Designing an antibody Fv against ribosomal protein bL17

The target is large ribosomal subunit protein bL17 from Buchnera aphidicola subsp. Baizongia pistaciae: MRHRKIGRRFNKSATHVKAMLKNMVCSLFRYEMIKTTVSKAKELRRVAEPLITCAKIDSVANRRLVFSRIRDNKIVFKLFRDLGPHFLGQFGGYTRILRCGFRSGDQAPMAYIQLINRVKNKKELVYKK

The starting Fv has a heavy chain (HC) and a light chain (LC): VH: QVQLQESGPGLVKPSETLSLTCTVSGFSYFSYNWHWVRQAPGKGLEWLGVILDPEFTHYNTPFTSRLTISVDTSKNQFSLKLSSVTAADTAVYYCARFLAADTGHWGQGTLVTVSS VL: EIVLTQSPDFQSVTPKEKVTITCRASQSISKYLHWYQQKPDQSPKLLIKHSDELQSGIPSRFSGSGSGTDFTLTINSLEAEDAATYYCQQLVEKPLTFGQGTKLEIK

The predicted pose of the binder on its target:
């Protein structure tokens, strides 16, 4: 981007976004529901859903790919032993974004992003704040 | 208990649109994985498609130009429309759930005959 | 598309005998193959999930095995009520596919 190029700022922003999304993906898979801005929830979905698709088949290549995105062995294990097999028969659409008002201060639109079809947490998925 | 039930006309004329509804009970309409499968008389099972939410459907390749699957959340129903039918579309039509964690739910099926 | 090929297409079997039905996938599907039983005028009924997980309420004479591309459904001592058509199914990738079916009849 030549017309407003601040190279250090763009590099820091891109690196910060990648690190943030990686951490958020791990939180989403660990807790199966998290609260964030609508814009971040949409970006998180784009990152998280291909990982679930990859985890449907447990192979060396697929484990390497997922580990390159998620450096947490417990989360990789959950993906291949639970989340991937759970969503066999479902082709995308593993997450749902539920709008939940605005953050005070900057009025950013807020949402929950959750894994769908997770029966074990049905009562805990009812938000109470 | 999740229960599925197909409904719709049992006779459809050639070139018209086949329209069926599956009513879901005992399940949250926020949890989608709803499939249509058909079986011609004396033949095997053929997957038609799935709806995963109101804007997220997948269709089997031969049906992509003729098939529409939709949902009415207010009625806990999802629907199949198959346009331009011929005698080859005569079959028993099933709605089903094929989520591996929660599979094995089928409707009882409804026969649709395409005839003049 | 993952093609599932069953063998045999048809078998006439004496009660109490062992029956073996095979399903071969055109590419590896790990252990993620399911077996259904369908009797005339009925919906398919899930017998076995993930190659070898016998479902609740299904008689123990049914068993499954296999991984990768080659899978087997076994009925160790056939009962008259087991006369039906059997299908294998994969849920690994779209389109979802079934085997062509194996019809068992009682002699």
């Amino acid at each position: 981007m030549r017309h407003r190029k601040i190279g250090r700022r763009f590099n820091k922003s891109a690196t910060h976004v990648k690190a943030m999304l990686k951490n958020m993906v791990c939180s989403l898979f660990r807790y199966e529901m998290i609260k964030t801005t609508v814009s971040k929830a949409k970006e998180l979905r784009r990152v998280a859903e291909p990982l679930i698709t990859c985890a449907k088949i447990d192979s060396v290549a697929n484990r390497r790919l997922v580990f390159s995105r998620i450096r947490d062995n417990k989360i990789v294990f959950k993906l291949f032993r639970d989340l991937g097999p759970h969503f066999l028969g479902q082709f995308g659409g593993y997450t749902r974004i539920l709008r939940c008002g605005f953050r005070s201060g900057d009025q950013a639109p807020m949402a929950y992003i959750q894994l769908i079809n997770r029966v074990k947490n049905k009562k805990e998925l009812v938000y109470k704040k | 208990q999740v229960q599925l039930q197909e409904s719709g006309p049992g006779l459809v004329k050639p070139s018209e649109t086949l329209s069926l509804t599956c009513t879901v009970s005992g399940f949250s309409y926020f949890s989608y994985n709803w499939h249509w499968v058909r079986q011609a008389p004396g033949k095997g099972l053929e997957w038609l498609g799935v709806i995963l939410d109101p804007e997220f459907t997948h269709y089997n390749t031969p049906f992509t130009s003729r098939l529409t699957i939709s949902v009415d959340t207010s009625k806990n129903q999802f629907s199949l429309k198959l346009s331009s039918v011929t005698a080859a579309d005569t079959a028993v039509y099933y709605c089903a759930r094929f989520l591996a964690a929660d599979t094995g739910h089928w409707g009882q099926g409804t026969l649709v005959t395409v005839s003049s | 598309e993952i093609v599932l090929t069953q063998s045999p297409d048809f078998q006439s079997v004496t009660p109490k005998e062992k029956v073996t039905i095979t399903c071969r996938a055109s590419q590896s599907i790990s252990k993620y193959l399911h077996w259904y039983q369908q009797k005339p005028d009925q919906s398919p009924k899930l017998l076995i999930k993930h190659s070898d997980e016998l479902q609740s309420g299904i008689p123990s004479r049914f068993s499954g095995s296999g991984s990768g591309t080659d899978f087997t459904l076994t009925i160790n001592s056939l009962e008259a009520e087991d006369a039906a058509t059997y299908y294998c199914q994969q849920l690994v990738e779209k389109p979802l596919t079934f085997g062509q079916g194996t019809k068992l009849e009682i002699k």

The site centres on a target loop from Leu88 to Gly93, which follows the helical residues Pro85, His86 and Phe87. Around it lie Ile57, Asn117 and, on a strand, Arg96. Binder residues always carry HC or LC, and unmarked residues belong to the target. Numbering is sequential along each chain rather than by an antibody scheme.

All structures and outcomes here are computed predictions, untested by experiment. Each variant is made from and compared with the baseline, the best design so far.

1. What happens on changing HC histidine 58 to tyrosine and LC leucine 91 to isoleucine? The histidine rests against Phe91 and hydrogen-bonds to its backbone, while the leucine shares a backbone hydrogen bond with Gly89. The pair is predicted to impair binding. No reliable pose emerges, though isoleucine, branching close to the main chain, might disturb the bond to Gly89.

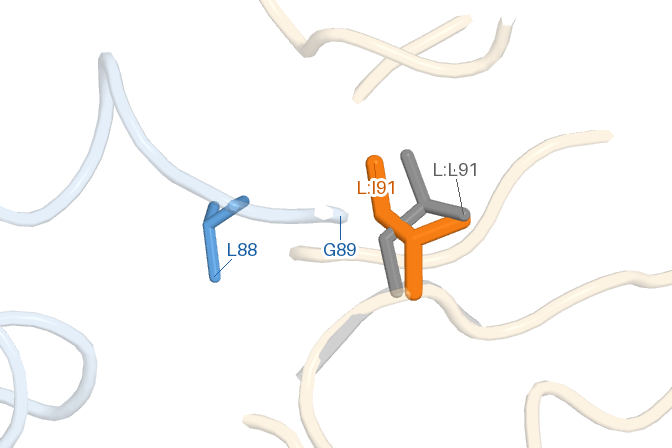
LC leucine 91 to isoleucine is shown near Leu88 and Gly89, with the old side chain gray, the new one orange and target residues blue. In every panel, a dashed line is a polar contact in that particular model; some don't hold up in repeat predictions, and the text doesn't count them.

2. How does the design respond to changing HC alanine 101 to leucine and LC valine 92 to phenylalanine? The old residues touch His86 and Ile57, respectively. Predicted affinity decreases sharply. The placement of the Fv is uncertain, but both replacements add bulk, so crowding is plausible.

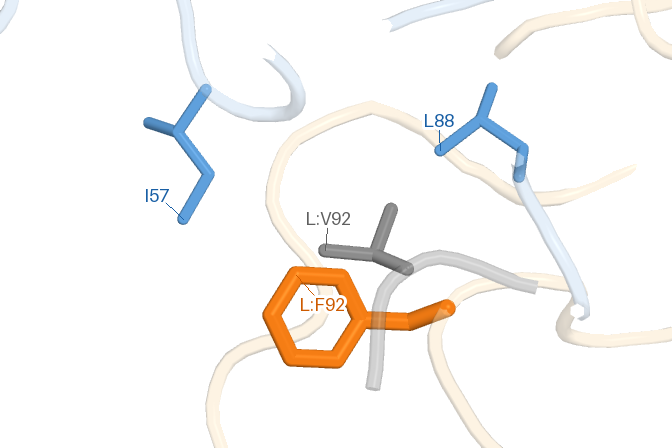
LC valine 92 to phenylalanine is shown with Ile57 and Leu88.

3. What about HC serine 31 to aspartate with HC alanine 100 to glycine? The serine grazes Asn117, and the alanine lies against Leu88, their backbones hydrogen-bonded. Predicted affinity is about the same, so the baseline stays. HC Asp31 forms a salt bridge with Arg96, contacts Asn117 and bonds to its backbone. HC Gly100 bonds to the backbones of His86 and Leu88, but the methyl packing on Leu88 goes, as does the contact of HC Ala101 with His86. Gains and losses may cancel.

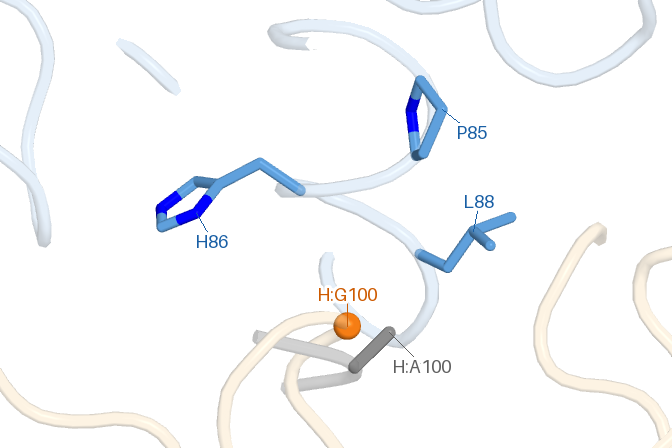
HC alanine 100 to glycine is shown with Pro85, His86 and Leu88.

4. What follows from changing HC asparagine 33 to threonine and LC leucine 91 to lysine? Both original residues hydrogen-bond to the Gly89 backbone. This variant comes out behind in the prediction. Its contacts cannot be assigned, but threonine may be too short to reach Gly89, and lysine may bring a charge into a sheltered spot.

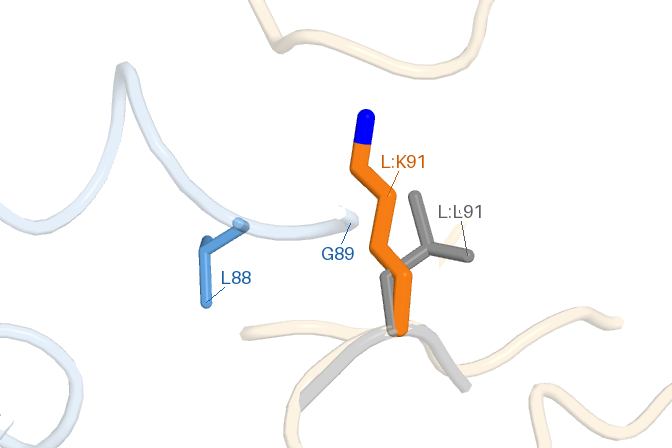
LC leucine 91 to lysine appears beside Leu88 and Gly89.

5. What is the effect of HC tyrosine 32 to phenylalanine with HC leucine 52 to tyrosine? The first bonds through its backbone to Asn117, and the second touches Gln90 and Phe91. Predicted binding hardly changes, and neither replacement is kept. HC Phe32 retains its bond, which needs no hydroxyl. HC Tyr52 adds contact with Gly92 and a bond to the Phe91 backbone, perhaps offset by the loss of HC Phe30 packing against Arg96 and of the bond from HC Arg97 to Asn117.

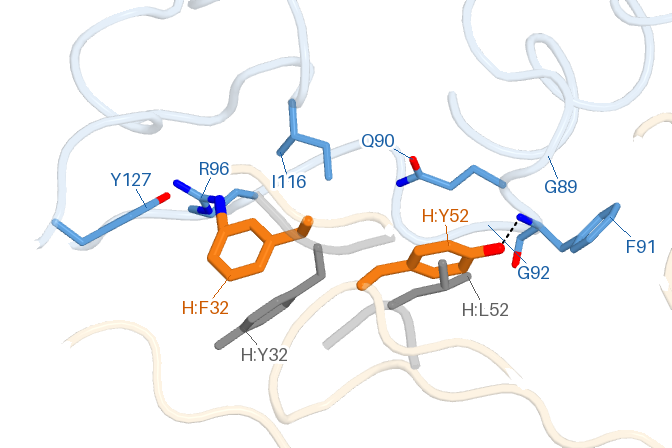
HC leucine 52 to tyrosine and HC tyrosine 32 to phenylalanine are shown with Gly89 through Gly92, Arg96 and Ile116.

6. How does HC alanine 100 to phenylalanine fare with LC lysine 94 to methionine? The alanine touches and bonds to Leu88, while the lysine lies against Phe91. Together they are predicted to impair binding severely. There is no dependable pose, but a ring may not fit where the two backbones approach so closely.

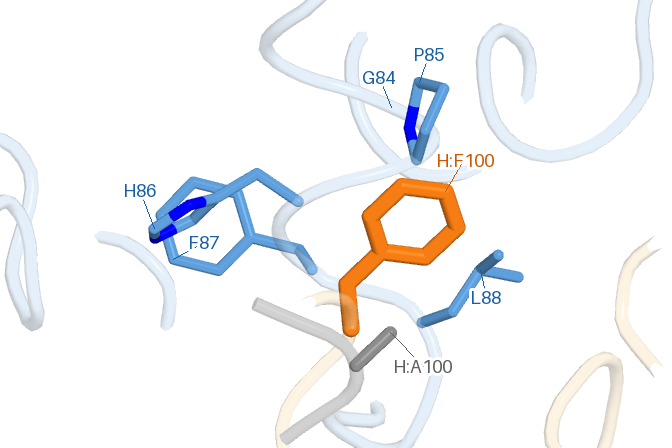
HC alanine 100 to phenylalanine is laid onto the earlier design's pose, beside Gly84 through Leu88.

7. What comes of changing LC glutamate 93 to aspartate and LC lysine 94 to aspartate? The glutamate only brushes Phe91, whereas the lysine rests against it. Predicted affinity decreases. The new contacts are uncertain, although aspartate lacks the long hydrocarbon stretch that probably suits the aromatic ring.

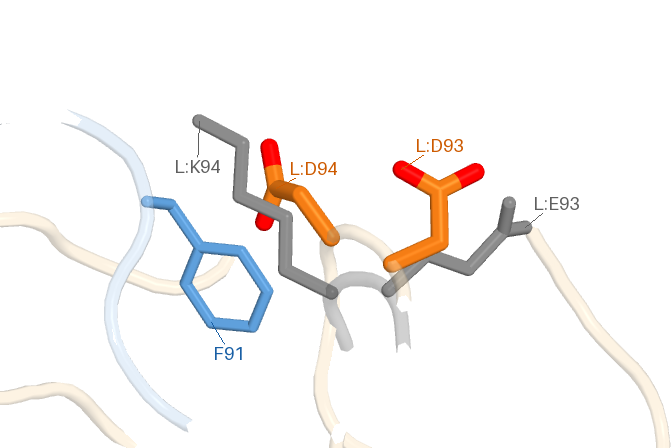
LC lysine 94 to aspartate and LC glutamate 93 to aspartate appear with Phe91.

8. What if a variant combines HC tyrosine 32 to histidine, HC histidine 58 to arginine, HC alanine 100 to arginine and LC tyrosine 32 to isoleucine? The HC residues bond to Asn117, Phe91 and Leu88, respectively, and the LC tyrosine covers Ile57 and Leu88. The combination comes out behind in the prediction. With so many replacements and no settled pose, the cause cannot be traced.

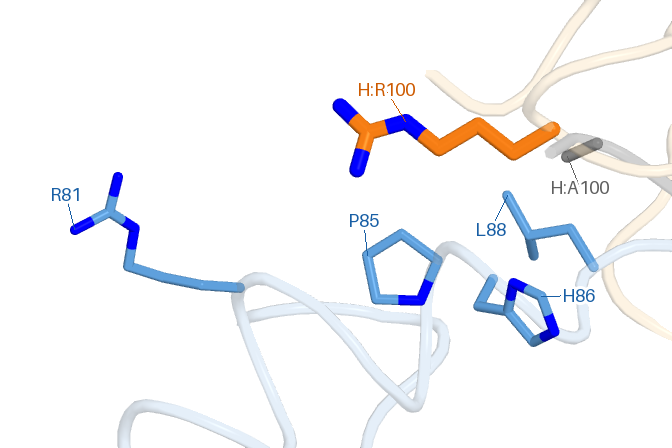
HC alanine 100 to arginine is shown with Arg81, Pro85, His86 and Leu88.

9. How does HC serine 31 to aspartate do alongside HC aspartate 53 to asparagine? The serine grazes Asn117, and HC Asp53 has no lasting target contact. The pair is predicted to improve binding and becomes the baseline. HC Asp31 again forms a salt bridge with Arg96 and touches Asn117, while HC Asn53 brushes Gly93, Thr95 and Ile116. Moving the negative charge to a position with a partner may help, but HC Asp31 brought no net gain in variant 3, so it cannot take sole credit.

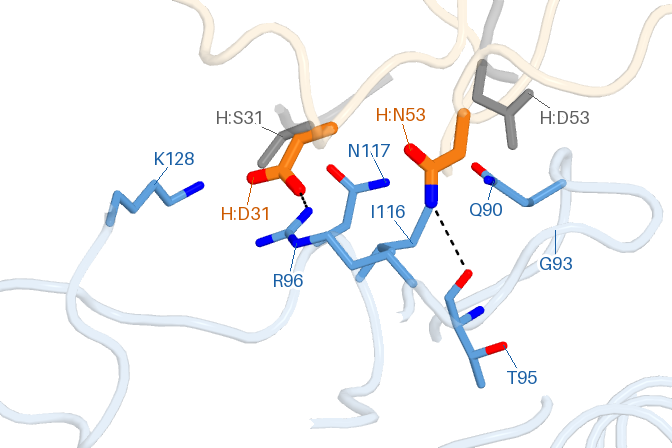
HC serine 31 to aspartate and HC aspartate 53 to asparagine appear with Gly93, Thr95, Arg96, Ile116 and Asn117.

10. What results from HC histidine 58 to phenylalanine with LC isoleucine 29 to leucine? The histidine bonds to the Phe91 backbone, and the isoleucine just reaches Ile57. Predicted affinity decreases. No trustworthy pose is available, but a phenylalanine side chain cannot make that hydrogen bond, which may contribute.

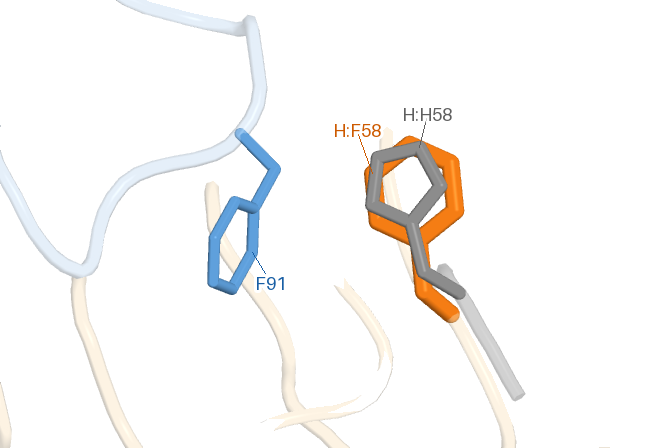
HC histidine 58 to phenylalanine is shown beside Phe91.

11. What happens with HC alanine 100 to glutamine and LC leucine 91 to tyrosine? Both old residues touch Leu88, and their backbones bond to Leu88 and Gly89, respectively. The replacements are predicted to impair binding. The geometry is unresolved, though larger side chains could hold these backbones apart.

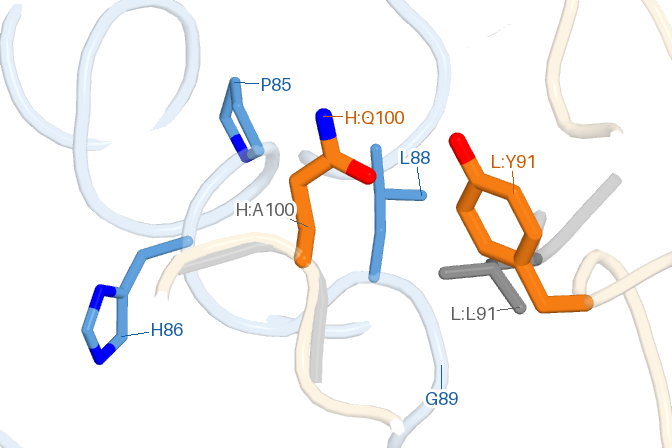
LC leucine 91 to tyrosine and HC alanine 100 to glutamine appear with Pro85, His86, Leu88 and Gly89.

12. How do LC valine 92 to phenylalanine and LC lysine 94 to methionine behave together? The valine meets Ile57 and Leu88, and the lysine meets Phe91. This variant comes out far behind in the prediction, with no clear pose. Each replacement also featured in an earlier large drop, which casts suspicion on both, although neither is tested alone.

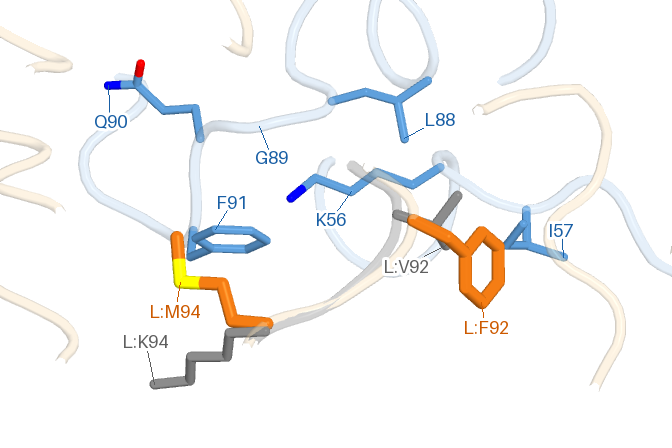
LC valine 92 to phenylalanine and LC lysine 94 to methionine are laid onto the earlier design's pose, near Ile57, Leu88 and Phe91.

13. What about HC leucine 52 to aspartate with LC leucine 96 to valine? Both leucines contact Phe91, and the HC one also meets Gln90. Predicted affinity increases, and both replacements enter the baseline. HC Asp52 stays against Gln90 and bonds to the Phe91 backbone, while LC Val96 still touches Phe91. HC His35 and HC Asn53 gain bonds to the backbones of Gly89 and Gly93, and HC Tyr29 reaches Asn121. Meanwhile HC Asn33 loses a bond to Gln90, and HC Ala101 leaves His86. The smaller side chains may let the target loop settle among polar partners.

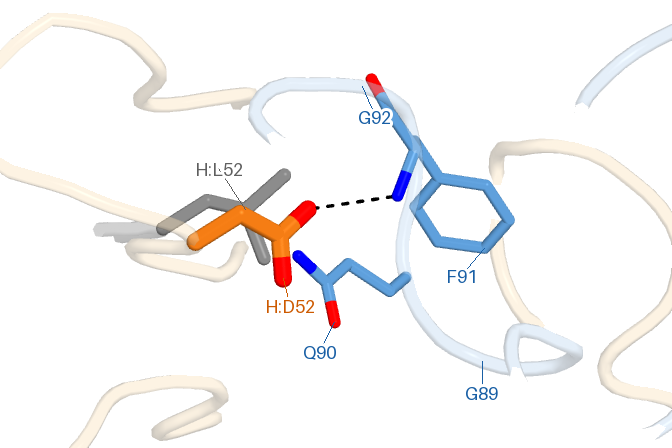
HC leucine 52 to aspartate is shown with Gly89, Gln90, Phe91 and Gly92.

14. What follows from HC phenylalanine 56 to glycine and HC histidine 58 to tyrosine? The phenylalanine covers Gly92 and Gly93, while the histidine touches Phe91 and bonds to its backbone. The pair is predicted to impair binding. HC Tyr58 preserves both interactions, but HC Gly56 has no stable contact, and HC Tyr29 loses Asn121 and Leu125. The missing ring is a likely cause, since glycines expose flat backbone for an aromatic group to rest on.

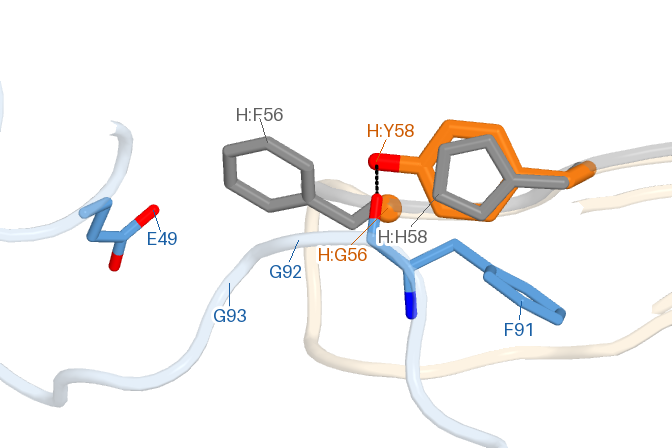
HC histidine 58 to tyrosine and HC phenylalanine 56 to glycine appear with Glu49, Phe91, Gly92 and Gly93.

15. What if HC histidine 58 to tyrosine is paired with HC tyrosine 29 to leucine? The histidine engages Phe91 as before, and HC Tyr29 bonds to the Val119 backbone while touching Val119, Asn121 and Leu125. The prediction is about level, leaving the baseline in place. Neither new residue holds a steady contact, and HC Asp31 loses Arg96 and Asn117, although the HC Phe30 backbone gains a bond to Arg96. The contacts do not explain why these losses cost so little.

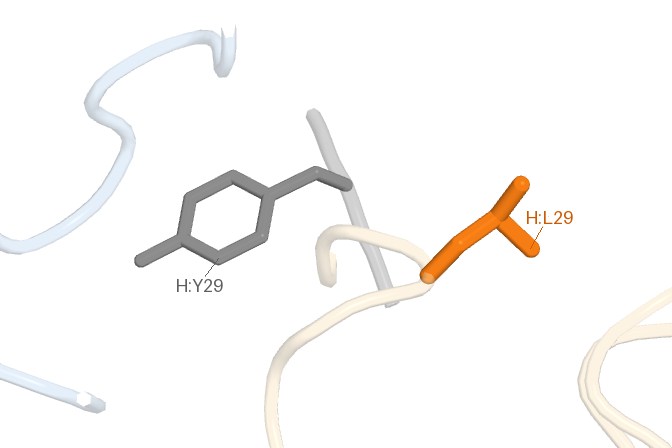
HC tyrosine 29 to leucine is shown with the old binder laid onto the new pose and no target residue close enough to draw.

16. What comes of combining HC aspartate 52 to asparagine, HC alanine 100 to glycine, LC tyrosine 32 to alanine and LC glutamate 93 to serine? The aspartate touches Gln90 and bonds to Phe91, the alanine bonds to Leu88, the tyrosine covers Ile57 and Leu88, and the glutamate brushes Phe91. Predicted affinity increases greatly, and all are carried forward. HC Asn52 keeps the aspartate's contacts and adds a backbone hydrogen bond with Gln90. HC Gly100 bonds to the His86 backbone, LC Ala32 retains Leu88, and LC Ser93 still only grazes Phe91. Elsewhere, HC Asn33 bonds to Gln90, HC Asp102 bonds to Asn117 and LC Ser30 meets Asp58, while HC Tyr29 loses its packing. Less bulk and less negative charge may allow a closer fit, but no single replacement can be credited.

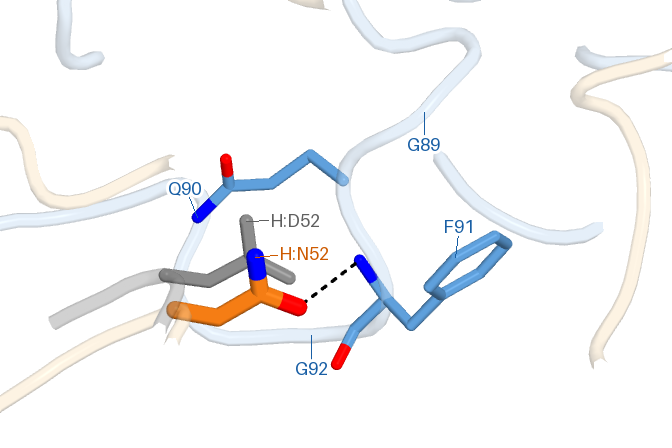
HC aspartate 52 to asparagine is shown with Gly89, Gln90, Phe91 and Gly92.

The best design is variant 16, which inherits from variants 9 and 13, has a confidently modelled interface and comes out far ahead of the start in the prediction: VH: QVQLQESGPGLVKPSETLSLTCTVSGFSYFDYNWHWVRQAPGKGLEWLGVINNPEFTHYNTPFTSRLTISVDTSKNQFSLKLSSVTAADTAVYYCARFLGADTGHWGQGTLVTVSS VL: EIVLTQSPDFQSVTPKEKVTITCRASQSISKALHWYQQKPDQSPKLLIKHSDELQSGIPSRFSGSGSGTDFTLTINSLEAEDAATYYCQQLVSKPVTFGQGTKLEIK

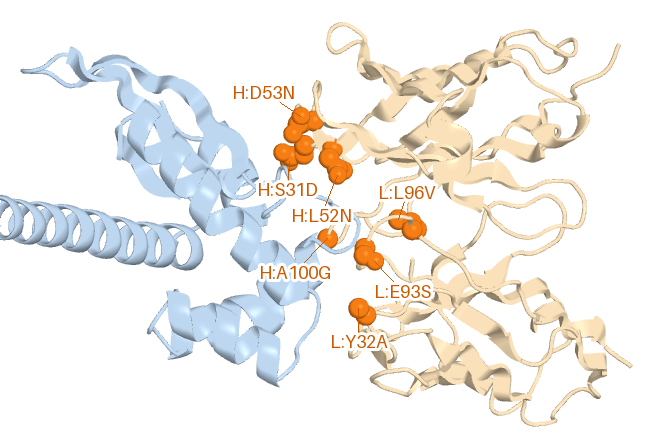
The whole final complex is shown with the target pale blue, the binder pale orange and side chains that differ from the start as orange spheres.

The predictions favor a binder that hydrogen-bonds closely to the target backbone from His86 to Phe91. Polar side chains at HC Asn33, HC His35, HC Asn52 and HC His58 do this, along with the backbones of HC Gly100 and LC Leu91. Around them, modest nonpolar groups suit the site: LC Ala32 and LC Leu91 at Leu88, LC Val92 at Ile57, HC Leu99 at Phe87, and HC Val50 and LC Val96 at Phe91. The favored design also keeps the long LC Lys94 against Phe91 and the HC Phe56 ring over Gly92, with acidic HC Asp31 facing Arg96 and HC Asp102 facing Asn117.

Because the replacements come in groups, warnings about single positions remain inferences. The predictions disfavor large side chains at HC positions 100 and 101 or LC position 92, replacing LC Leu91 or LC Lys94, and removing the ring at HC position 56.